# Substitutions in a minibinder against UPF0125 protein Ga0123462_0948

The target was UPF0125 protein Ga0123462_0948, from Pseudomonadota.

Target sequence: MHVSVVYALPHQQFIEELDVPEGTTAEDAVRSSGLLEKCPEIDLKTNKLGIYAKLVQASQELYDGDRVEIYRSLPRKPRDAHAVDDKKARIRAKKERVSEEHSE

Starting binder sequence: GFPEKNLSEKEIKKLLKSIPGMSEKDAEEMYEAIKEVAKEYGVSPSSLMNDMANHPDWVQYVVIVYTRKKGKPFDPQLYIDFVNKLEAFYSQ

Modelled complex:
């Protein structure tokens, strides 16, 4: 059966076309595509998979014409975007262990 | 990274309409996806725009939510075009 795998980065995309046996899973298709070698940051424990923008398990069996979508992992929550990586702040934090409220 | 902006709904929708292939209706639906993701993570739509500009993986998540609501395949080019428009806008 004929399937494809797509992985999109902010400024480029990779699309691989495959001929695979019936019973091939989404994970099997990703591993057969060569994308894990081209894009070593892909880790199927953290990168979710989808078909038609709907999440699927790695064990999802594929059908002829399916396109497996490899999604980027989400970065840290927006609130953490203001975290200070200041040498002075690290020194104070090391000296004083304060339990401060976090919102995530 | 890009400086944070305080964007109105009108300013956000204007940016969305500039994305290649986006109709006014498509921009409205993308804005609804932005609101949904912003609500999920407890931030404003303007704050989410700032995060998307600085962390483009958030753009992909928003596009996935938008795409799912439309029942269409994920479009990698739409994602890339959105990222390019954000970067151009935030570079002004």
């Amino acid at each position: 059966m004929h399937v494809s795998v797509v992985y999109a980065l902010p400024h480029q995309q990779f699309i691989e076309e495959l001929d695979v046996p019936e019973g091939t899973t989404a994970e099997d298709a990703v591993r057969s595509s060569g994308l894990l070698e081209k894009c070593p940051e892909i880790d199927l424990k953290t990168n979710k998979l989808g078909i038609y923008a709907k999440l699927v398990q790695a064990s999802q069996e594929l059908y002829d014409g399916d396109r497996v979508e490899i999604y980027r992992s989400l970065p840290r929550k927006p609130r953490d975007a203001h975290a200070v990586d200041d040498k002075k702040a690290r020194i104070r934090a090391k000296k004083e262990r304060v339990s401060e409220e976090h919102s995530e | 990274g890009f400086p944070e902006k305080n964007l109105s709904e009108k300013e956000i929708k204007k940016l969305l309409k500039s994305i290649p292939g986006m109709s006014e209706k498509d921009a409205e639906e993308m804005y609804e996806a932005i609101k949904e993701v912003a609500k999920e993570y407890g931030v404003s739509p303007s704050s989410l725009m700032n995060d998307m500009a600085n962390h483009p993986d958030w753009v992909q998540y928003v596009v996935i939510v938008y795409t799912r609501k439309k029942g269409k395949p994920f479009d990698p080019q739409l994602y890339i075009d959105f990222v390019n428009k954000l970067e151009a806008f935030y570079s002004q």

All structures and outcomes here were predicted by computation and judged at the binding interface, not measured.

## Helices 4 and 5 and the loop between them

The starting binder was the first template, and mutant 1 added p.Pro56Val and p.Pro73Tyr to it. The result was a large predicted loss of binding. In helix 4, Val56 still lay against target Pro10. In the loop, Tyr73 kept the contact with target Tyr52, reached target Arg67, and hydrogen-bonded to Tyr52 and the backbone of target Gly65, while binder Val83 lost target Pro10. Proline restricts backbone motion, so the added flexibility may have outweighed the new bonds, though neither substitution was tested alone.

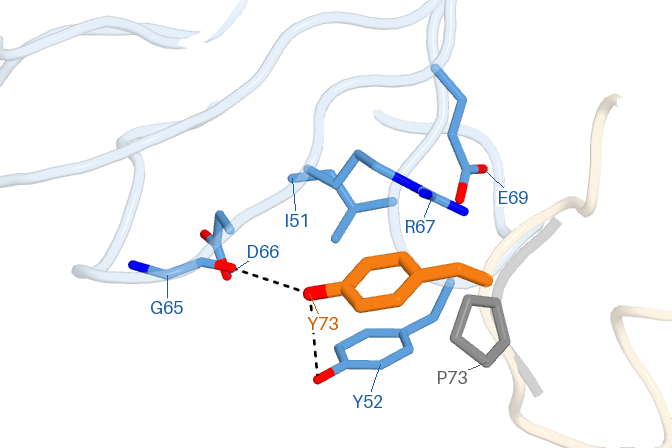
The p.Pro73Tyr site near target Tyr52, Gly65 and Arg67, with the old side chain gray, the new one orange and target residues blue. In every panel, a dashed line is a polar contact in that particular model; the description keeps to bonds found in a majority of the models.

Mutant 2 combined p.Arg68Val, p.Pro73Ile and p.Ile80Thr, and was predicted to diminish binding sharply. In the template, Arg68 of helix 4 hydrogen-bonded to the backbone of target Ala53, Pro73 rested on target Tyr52, and Ile80 of helix 5 covered target His11, Gln12 and Gln13. The mutant could not be placed reliably. Valine's side chain cannot donate that hydrogen bond and threonine offers less nonpolar surface, so several contacts may have suffered together.

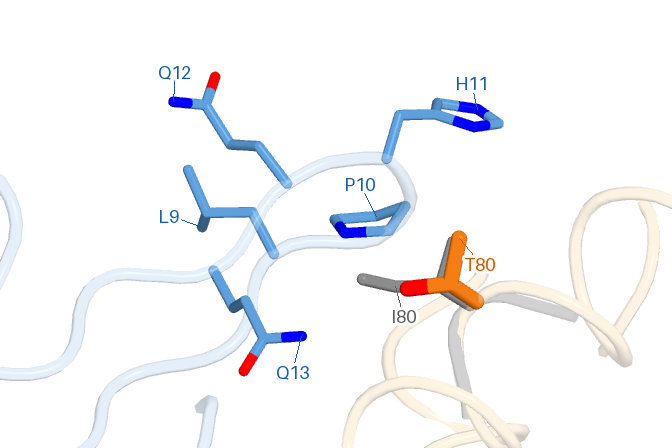
The p.Ile80Thr substitution, overlaid on the template's pose beside target His11, Gln12 and Gln13.

Mutant 3 carried only p.Glu87Asp, which gave a large predicted loss. Glu87 in helix 5 had hydrogen-bonded to target His11, and with aspartate no dependable binding arrangement emerged. Aspartate keeps the charge but is one methylene shorter and less favorable in helices, suggesting that reach or helix stability mattered here.

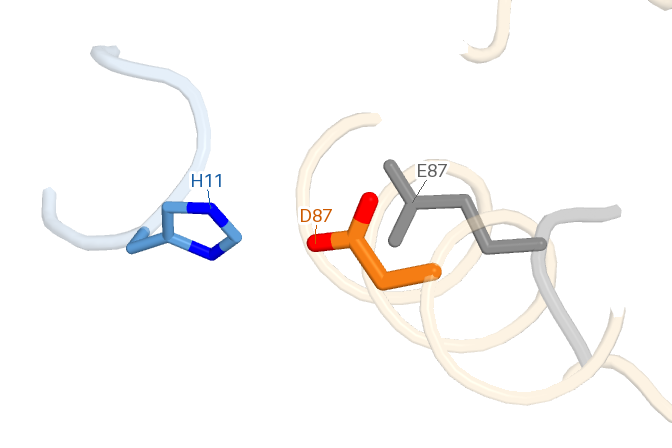
The p.Glu87Asp substitution beside target His11.

In mutant 4, p.Pro56Ala, p.Asp57Trp and p.Lys72Val were predicted to diminish binding greatly. Binder Pro56 had touched target Pro10, Asp57 in helix 4 had formed a salt bridge with target Arg72, and Lys72 in the binder's loop had only grazed target Tyr52 and Ala53. The mutant's position was uncertain, but exchanging the arginine's charged partner for a bulky neutral ring was a plausible cause.

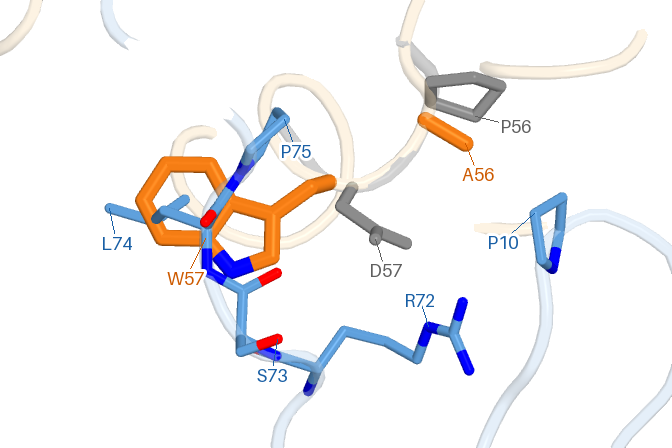
The p.Asp57Trp and p.Pro56Ala substitutions, overlaid on the template's pose near target Arg72 and Pro10.

Mutant 5 paired p.Asn84Thr with p.Phe89Leu and gave a predicted gain. Both positions lay in helix 5. Thr84 only brushed target His11, as asparagine had, and neither side chain at position 89 made lasting contact with the target. The contacts did not explain the gain, which may have arisen within the binder's own fold. This mutant became the template.

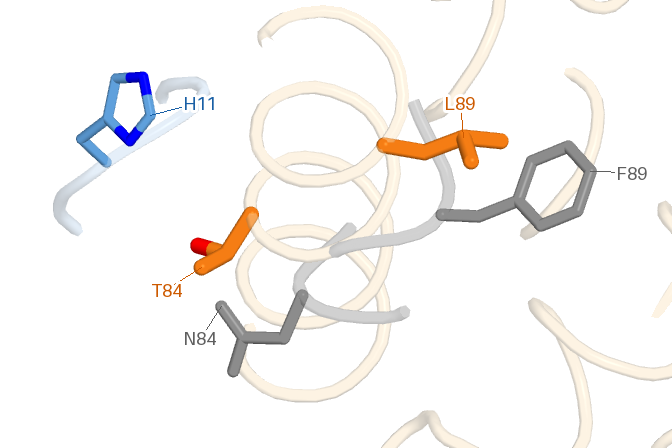
The p.Asn84Thr and p.Phe89Leu substitutions, with target His11.

## The aromatic side chains of the binding face

Mutant 6 introduced p.Tyr41Glu, p.Trp58Tyr and p.Gln77Glu, with a large predicted loss. Position 41 in helix 2 gave up a faint contact with target Leu74, and position 77 in helix 5 lost its hydrogen bond to target Gln13. In helix 4, Tyr58 kept tryptophan's contacts with target Leu74 and Pro75 and added target Lys77 and Pro78. However, the binder shifted, and its Gln60 no longer bonded to the backbone of target Ala8. Wider contact at one position apparently could not offset the other changes.

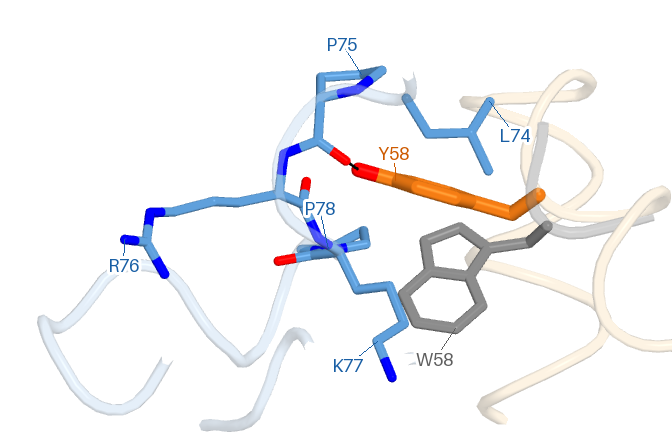
The p.Trp58Tyr substitution along target Leu74 to Pro78.

With p.Phe2Trp and p.Tyr61Ser, mutant 7 was predicted to diminish binding substantially. Binder position 2 made no sustained target contact in either form. Tyr61 in helix 4 had leaned on target Leu74, whereas serine scarcely reached it, and the bond from binder Gln60 to target Ala8 disappeared again. A small polar side chain was probably a poor cover for the nonpolar leucine.

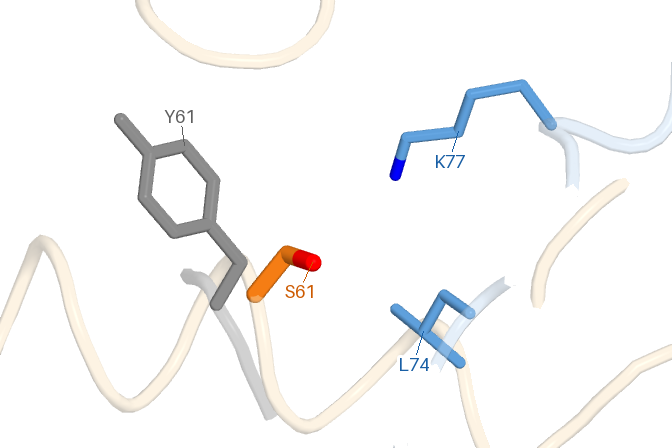
The p.Tyr61Ser substitution near target Leu74 and Lys77.

The substitutions in mutant 8, p.Asp51Glu and p.Tyr79Thr, brought a large predicted loss. In helix 3, Glu51 just reached target Pro78, where the template's aspartate had no stable contact. Tyr79 in helix 5 had spread across target Ala8, Leu9 and Pro10, but threonine held none of them and the binder moved. Removing the broad ring from this nonpolar patch seemed the likelier cause.

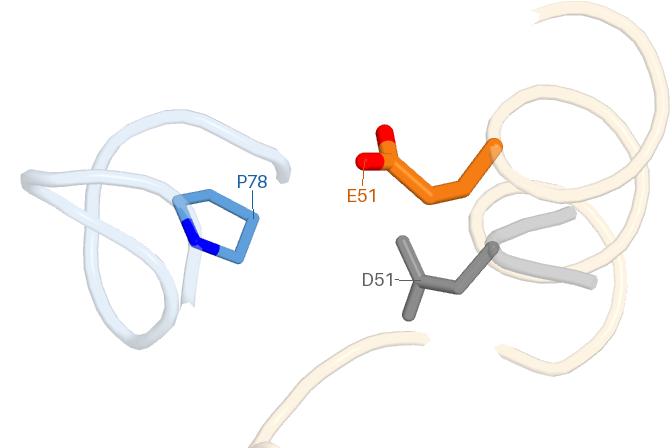
The p.Asp51Glu substitution near target Pro78.

Mutant 9 contained p.Tyr61Trp and p.Phe74Tyr, and the predicted loss was large. Trp61 stayed on target Leu74. In the loop, Tyr74 retained phenylalanine's contact with target Glu69 and its backbone hydrogen bond to target Arg67, adding target Ala53 and Tyr71. These local contacts did not explain the loss. Binder Gln60 did lose its bond to target Ala8, so the larger side chains may have disturbed the fit nearby.

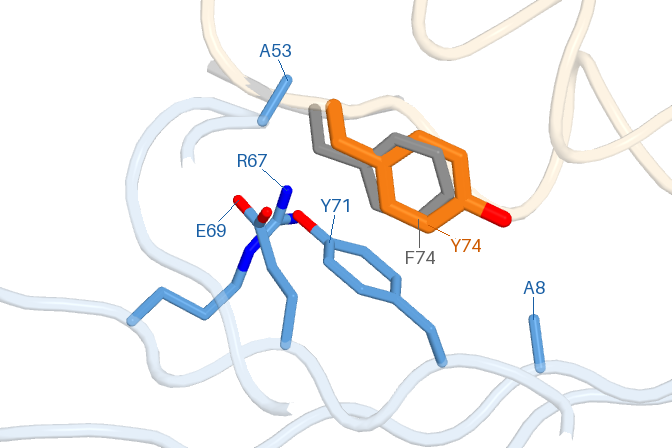
The p.Phe74Tyr substitution among target Ala53, Arg67, Glu69 and Tyr71.

## Contacts around target Tyr52, Arg72 and Pro10

For mutant 10, p.Val43Leu and p.Pro73Leu were predicted to diminish binding markedly. Neither residue at binder loop position 43 engaged the target consistently. Leu73 preserved the contact with target Tyr52 and extended to target Arg67, while binder Ile80 lost target Gln13. As in mutant 1, a larger residue at position 73 touched more of the target without a net benefit, consistent with proline helping to shape the loop.

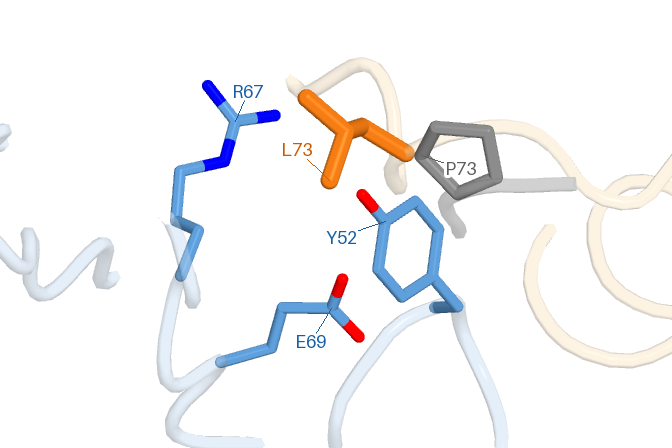
The p.Pro73Leu substitution beside target Tyr52, Arg67 and Glu69.

Mutant 11 joined p.Asp57Gln to p.Tyr61Val and showed a large predicted loss. The template used these helix 4 positions for the salt bridge to target Arg72 and for covering target Leu74. No trustworthy placement was found for the mutant. Glutamine lacks the charge and valine lacks the ring's reach, so either could have contributed.

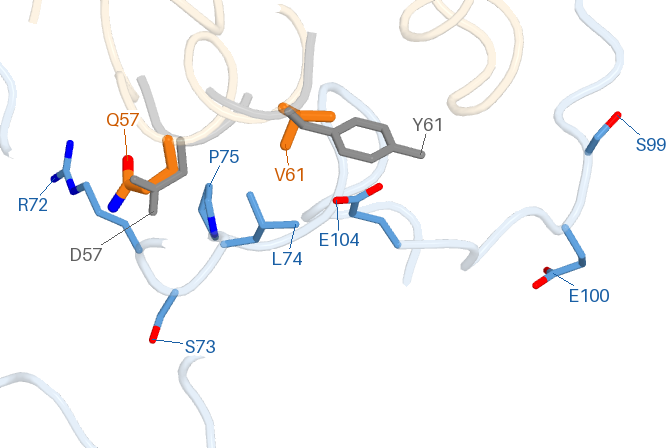
The p.Asp57Gln and p.Tyr61Val substitutions near target Arg72 to Pro75.

Together, p.Phe2Lys, p.Asp51Glu and p.Tyr79Leu gave mutant 12 a steep predicted loss. Binder position 2 remained without a regular target partner, and Glu51 only skimmed target Lys77. Leu79 held target Ala8 but relinquished target Leu9 and Pro10. Alongside mutant 8, this suggested that nonpolar character was not enough at position 79 and that the ring's breadth mattered.

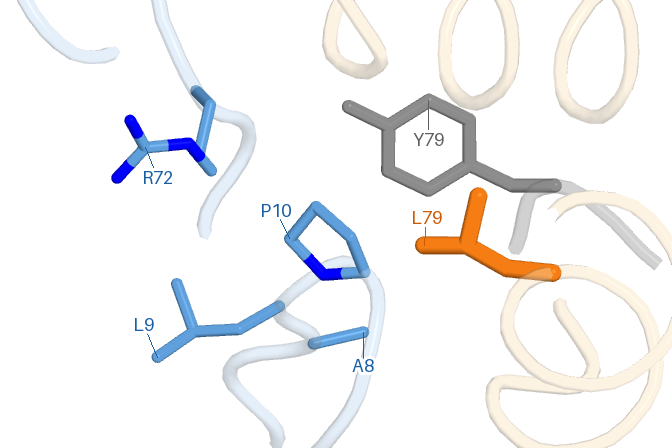
The p.Tyr79Leu substitution beside target Ala8, Leu9 and Pro10.

Mutant 13, bearing p.Asp51Lys, p.Asp57Asn and p.Pro76Tyr, was predicted to diminish binding severely. Binder Asp51 had lacked a stable contact, Asp57 had paired with target Arg72, and Pro76 in helix 5 had nestled against target Val6 and Gln13. The mutant complex was too uncertain to interpret. Removing two negative charges and adding a positive one may have been unfavorable near a basic target loop, and tyrosine may have crowded the proline's site.

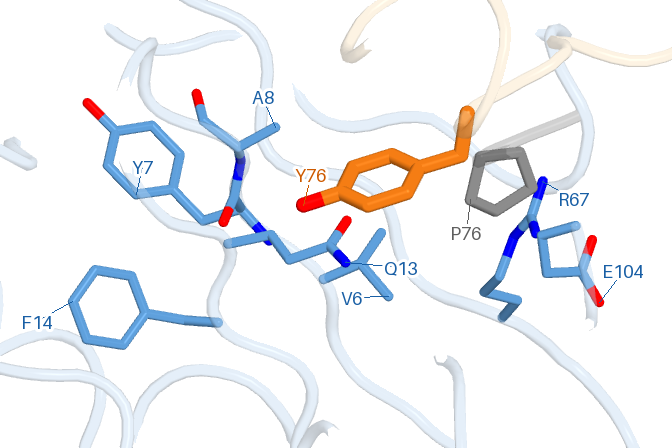
The p.Pro76Tyr substitution near target Val6, Ala8 and Gln13.

In mutant 14, p.Asp57Asn and p.Pro73Met produced a large predicted loss. Asn57 hydrogen-bonded to target Arg72 and the backbone of target Ser73, but the salt bridge was gone. Met73 touched target Arg67 as well as Tyr52. The binder settled differently, and its Gln60 lost the bond to target Ala8. Neutral hydrogen bonds may have been a poor replacement for the charge pair, although the missing proline could also have been responsible.

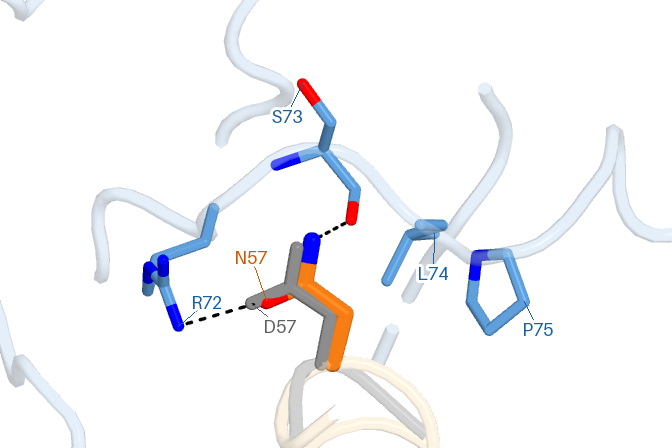
The p.Asp57Asn substitution beside target Arg72 and Ser73.

## Helices 2 to 4 and the target loop around Pro78

Mutant 15 combined p.Lys39Glu, p.Tyr41Leu and p.Asp51Glu, and was predicted to diminish binding greatly. Position 39 in helix 2 had no lasting target contact before or after. Leu41 exchanged tyrosine's light touch on target Leu74 for contact with target Pro78, which Glu51 also reached. These contacts did not account for the loss, though the helix 2 substitutions may have unsettled the binder itself.

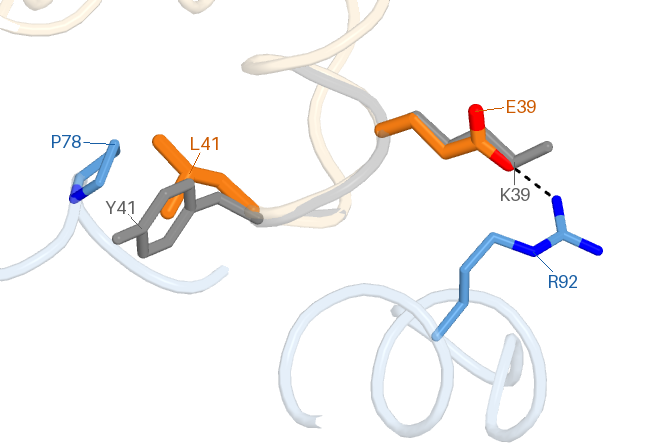
The p.Tyr41Leu and p.Lys39Glu substitutions, with target Pro78 and Arg92.

Mutant 16 combined p.Asp51Glu, p.Thr67Lys and p.Lys85Glu, and was predicted to boost binding. Glu51 lay against target Pro78, which the template's shorter aspartate had not held. Lys67 in helix 4 touched target Ala53 more lightly than threonine had, and position 85 in helix 5 remained without a firm contact. The binder shifted, bringing its Trp58 onto target Lys77 and its Phe74 onto target Tyr71. A longer acidic side chain plausibly suited the basic target loop, but Glu51 had also appeared in three mutants with predicted losses, so the credit belonged to the combination. All three substitutions entered the template.

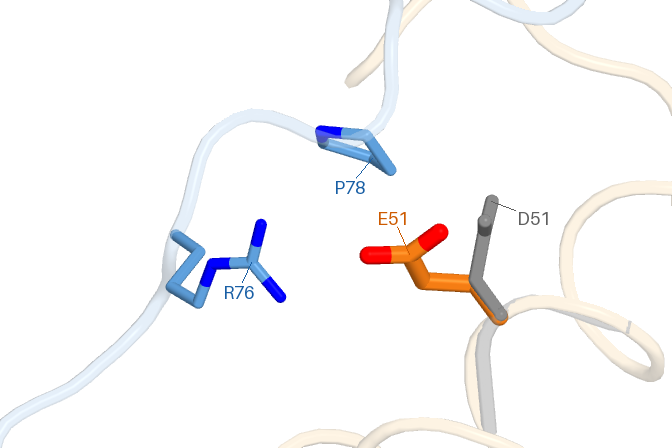
The p.Asp51Glu substitution near target Arg76 and Pro78.

The single substitution in mutant 17, p.Val59Ala, yielded a predicted gain. Neither residue at this helix 4 position made persistent contact with the target, and binder Ile80 lost its contact with target Pro10, so the contacts left the gain unexplained. Alanine favors helices more than the β-branched valine does, and may have steadied the segment carrying binder Asp57, Trp58 and Gln60. Ala59 was kept in the template.

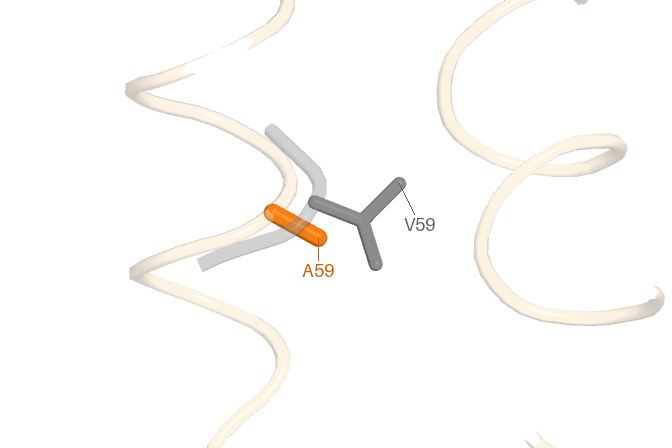
The p.Val59Ala substitution, with no target residue close enough to be drawn.

## Helix 3, the connecting loop and helix 5

Mutant 18 carried p.Glu51Arg, p.Gly71Glu and p.Ile80Met, which led to a large predicted loss. In the current template, Glu51 formed a salt bridge with target Arg76 and touched target Pro78. Arg51 did neither, plausibly because like charges repel. Binder loop position 71 still only grazed target Tyr52. Met80 kept isoleucine's contacts with target His11 to Gln13 and added target Pro10, but binder Gln60 lost its bond to target Ala8.

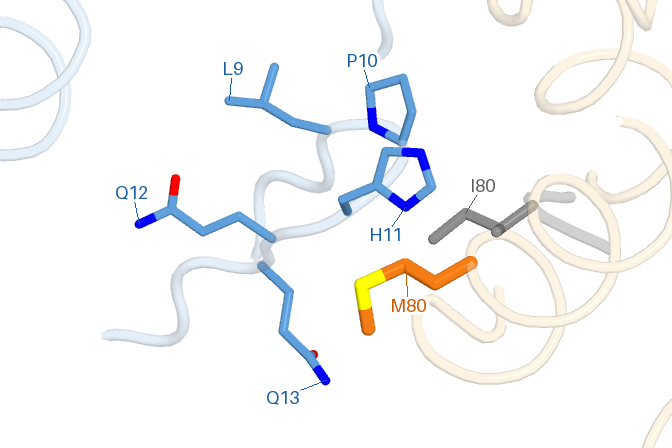
The p.Ile80Met substitution along target Leu9 to Gln13.

With p.Glu51Gln, p.Phe74Tyr and p.Tyr79Ala, mutant 19 was predicted to diminish binding sharply. It had no reliable placement, leaving only the template's contacts as a guide. Glutamine removed the charge that paired with target Arg76, tyrosine added a hydroxyl to the ring lying among target Ala8, Glu69 and Tyr71, and alanine removed the ring covering target Ala8 to Pro10. Any of these could have contributed.

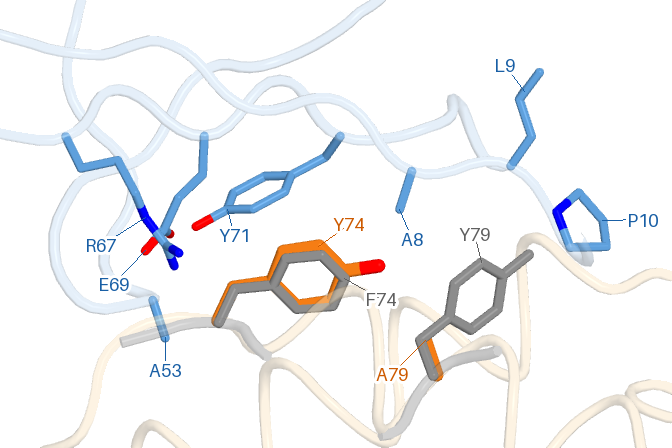
The p.Phe74Tyr and p.Tyr79Ala substitutions, overlaid on the template's pose near target Ala8 to Pro10, Glu69 and Tyr71.

## The interface as a whole

Mutant 17 was the best design, with a confidently modelled interface and a large predicted gain over the start. It carried p.Asp51Glu, p.Val59Ala, p.Thr67Lys, p.Asn84Thr, p.Lys85Glu and p.Phe89Leu.

Final binder sequence: GFPEKNLSEKEIKKLLKSIPGMSEKDAEEMYEAIKEVAKEYGVSPSSLMNEMANHPDWAQYVVIVYKRKKGKPFDPQLYIDFVTELEALYSQ

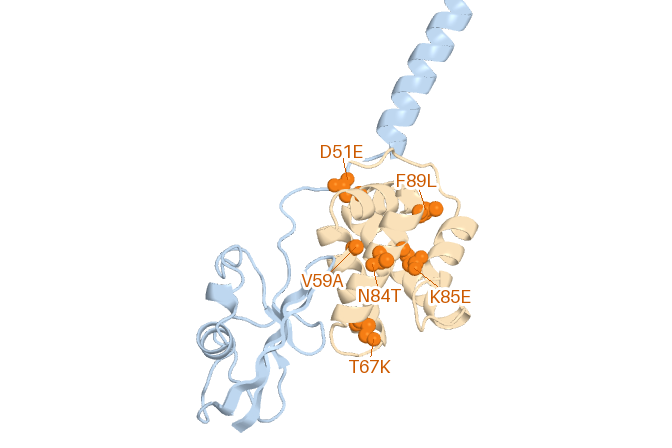
The whole final complex, with the target pale blue, the binder pale orange and side chains that differ from the start shown as orange spheres.

Along the target's basic loop, the predictions favored acidic side chains beside aromatic ones. Binder Asp57 paired with target Arg72 and binder Glu51 with target Arg76. Binder Trp58 and Tyr61 covered target Leu74, with the tryptophan extending to target Pro78. Binder Gln60 supplied hydrogen bonds to the target backbone at Ala8 and Arg72, and the Ala8 bond vanished in several mutants with predicted losses.

Around the target's strands, the predictions favored broad rings and a proline-braced loop. Binder Pro73 sat on target Tyr52, while binder Phe74 lay among target Ala8, Glu69 and Tyr71 and made backbone hydrogen bonds to target Arg67 and Glu69. Helix 5 offered a compact Pro76 to target Val6, an aromatic Tyr79 to target Ala8 through Pro10, and a nonpolar Ile80 to target His11 through Gln13. Its polar Gln77 and Glu87 hydrogen-bonded to target Gln13 and His11, respectively.

The predictions argued against shortening binder Glu87. Less directly, because those substitutions came in groups, they also argued against neutralizing Asp57, placing a positive charge at position 51, shrinking Tyr61 or Tyr79, adding a hydroxyl to Phe74, or replacing the interface prolines. Extra contacts alone were a poor guide. The predicted gains came from keeping the central side chains while adjusting positions at the edge of the interface or away from it.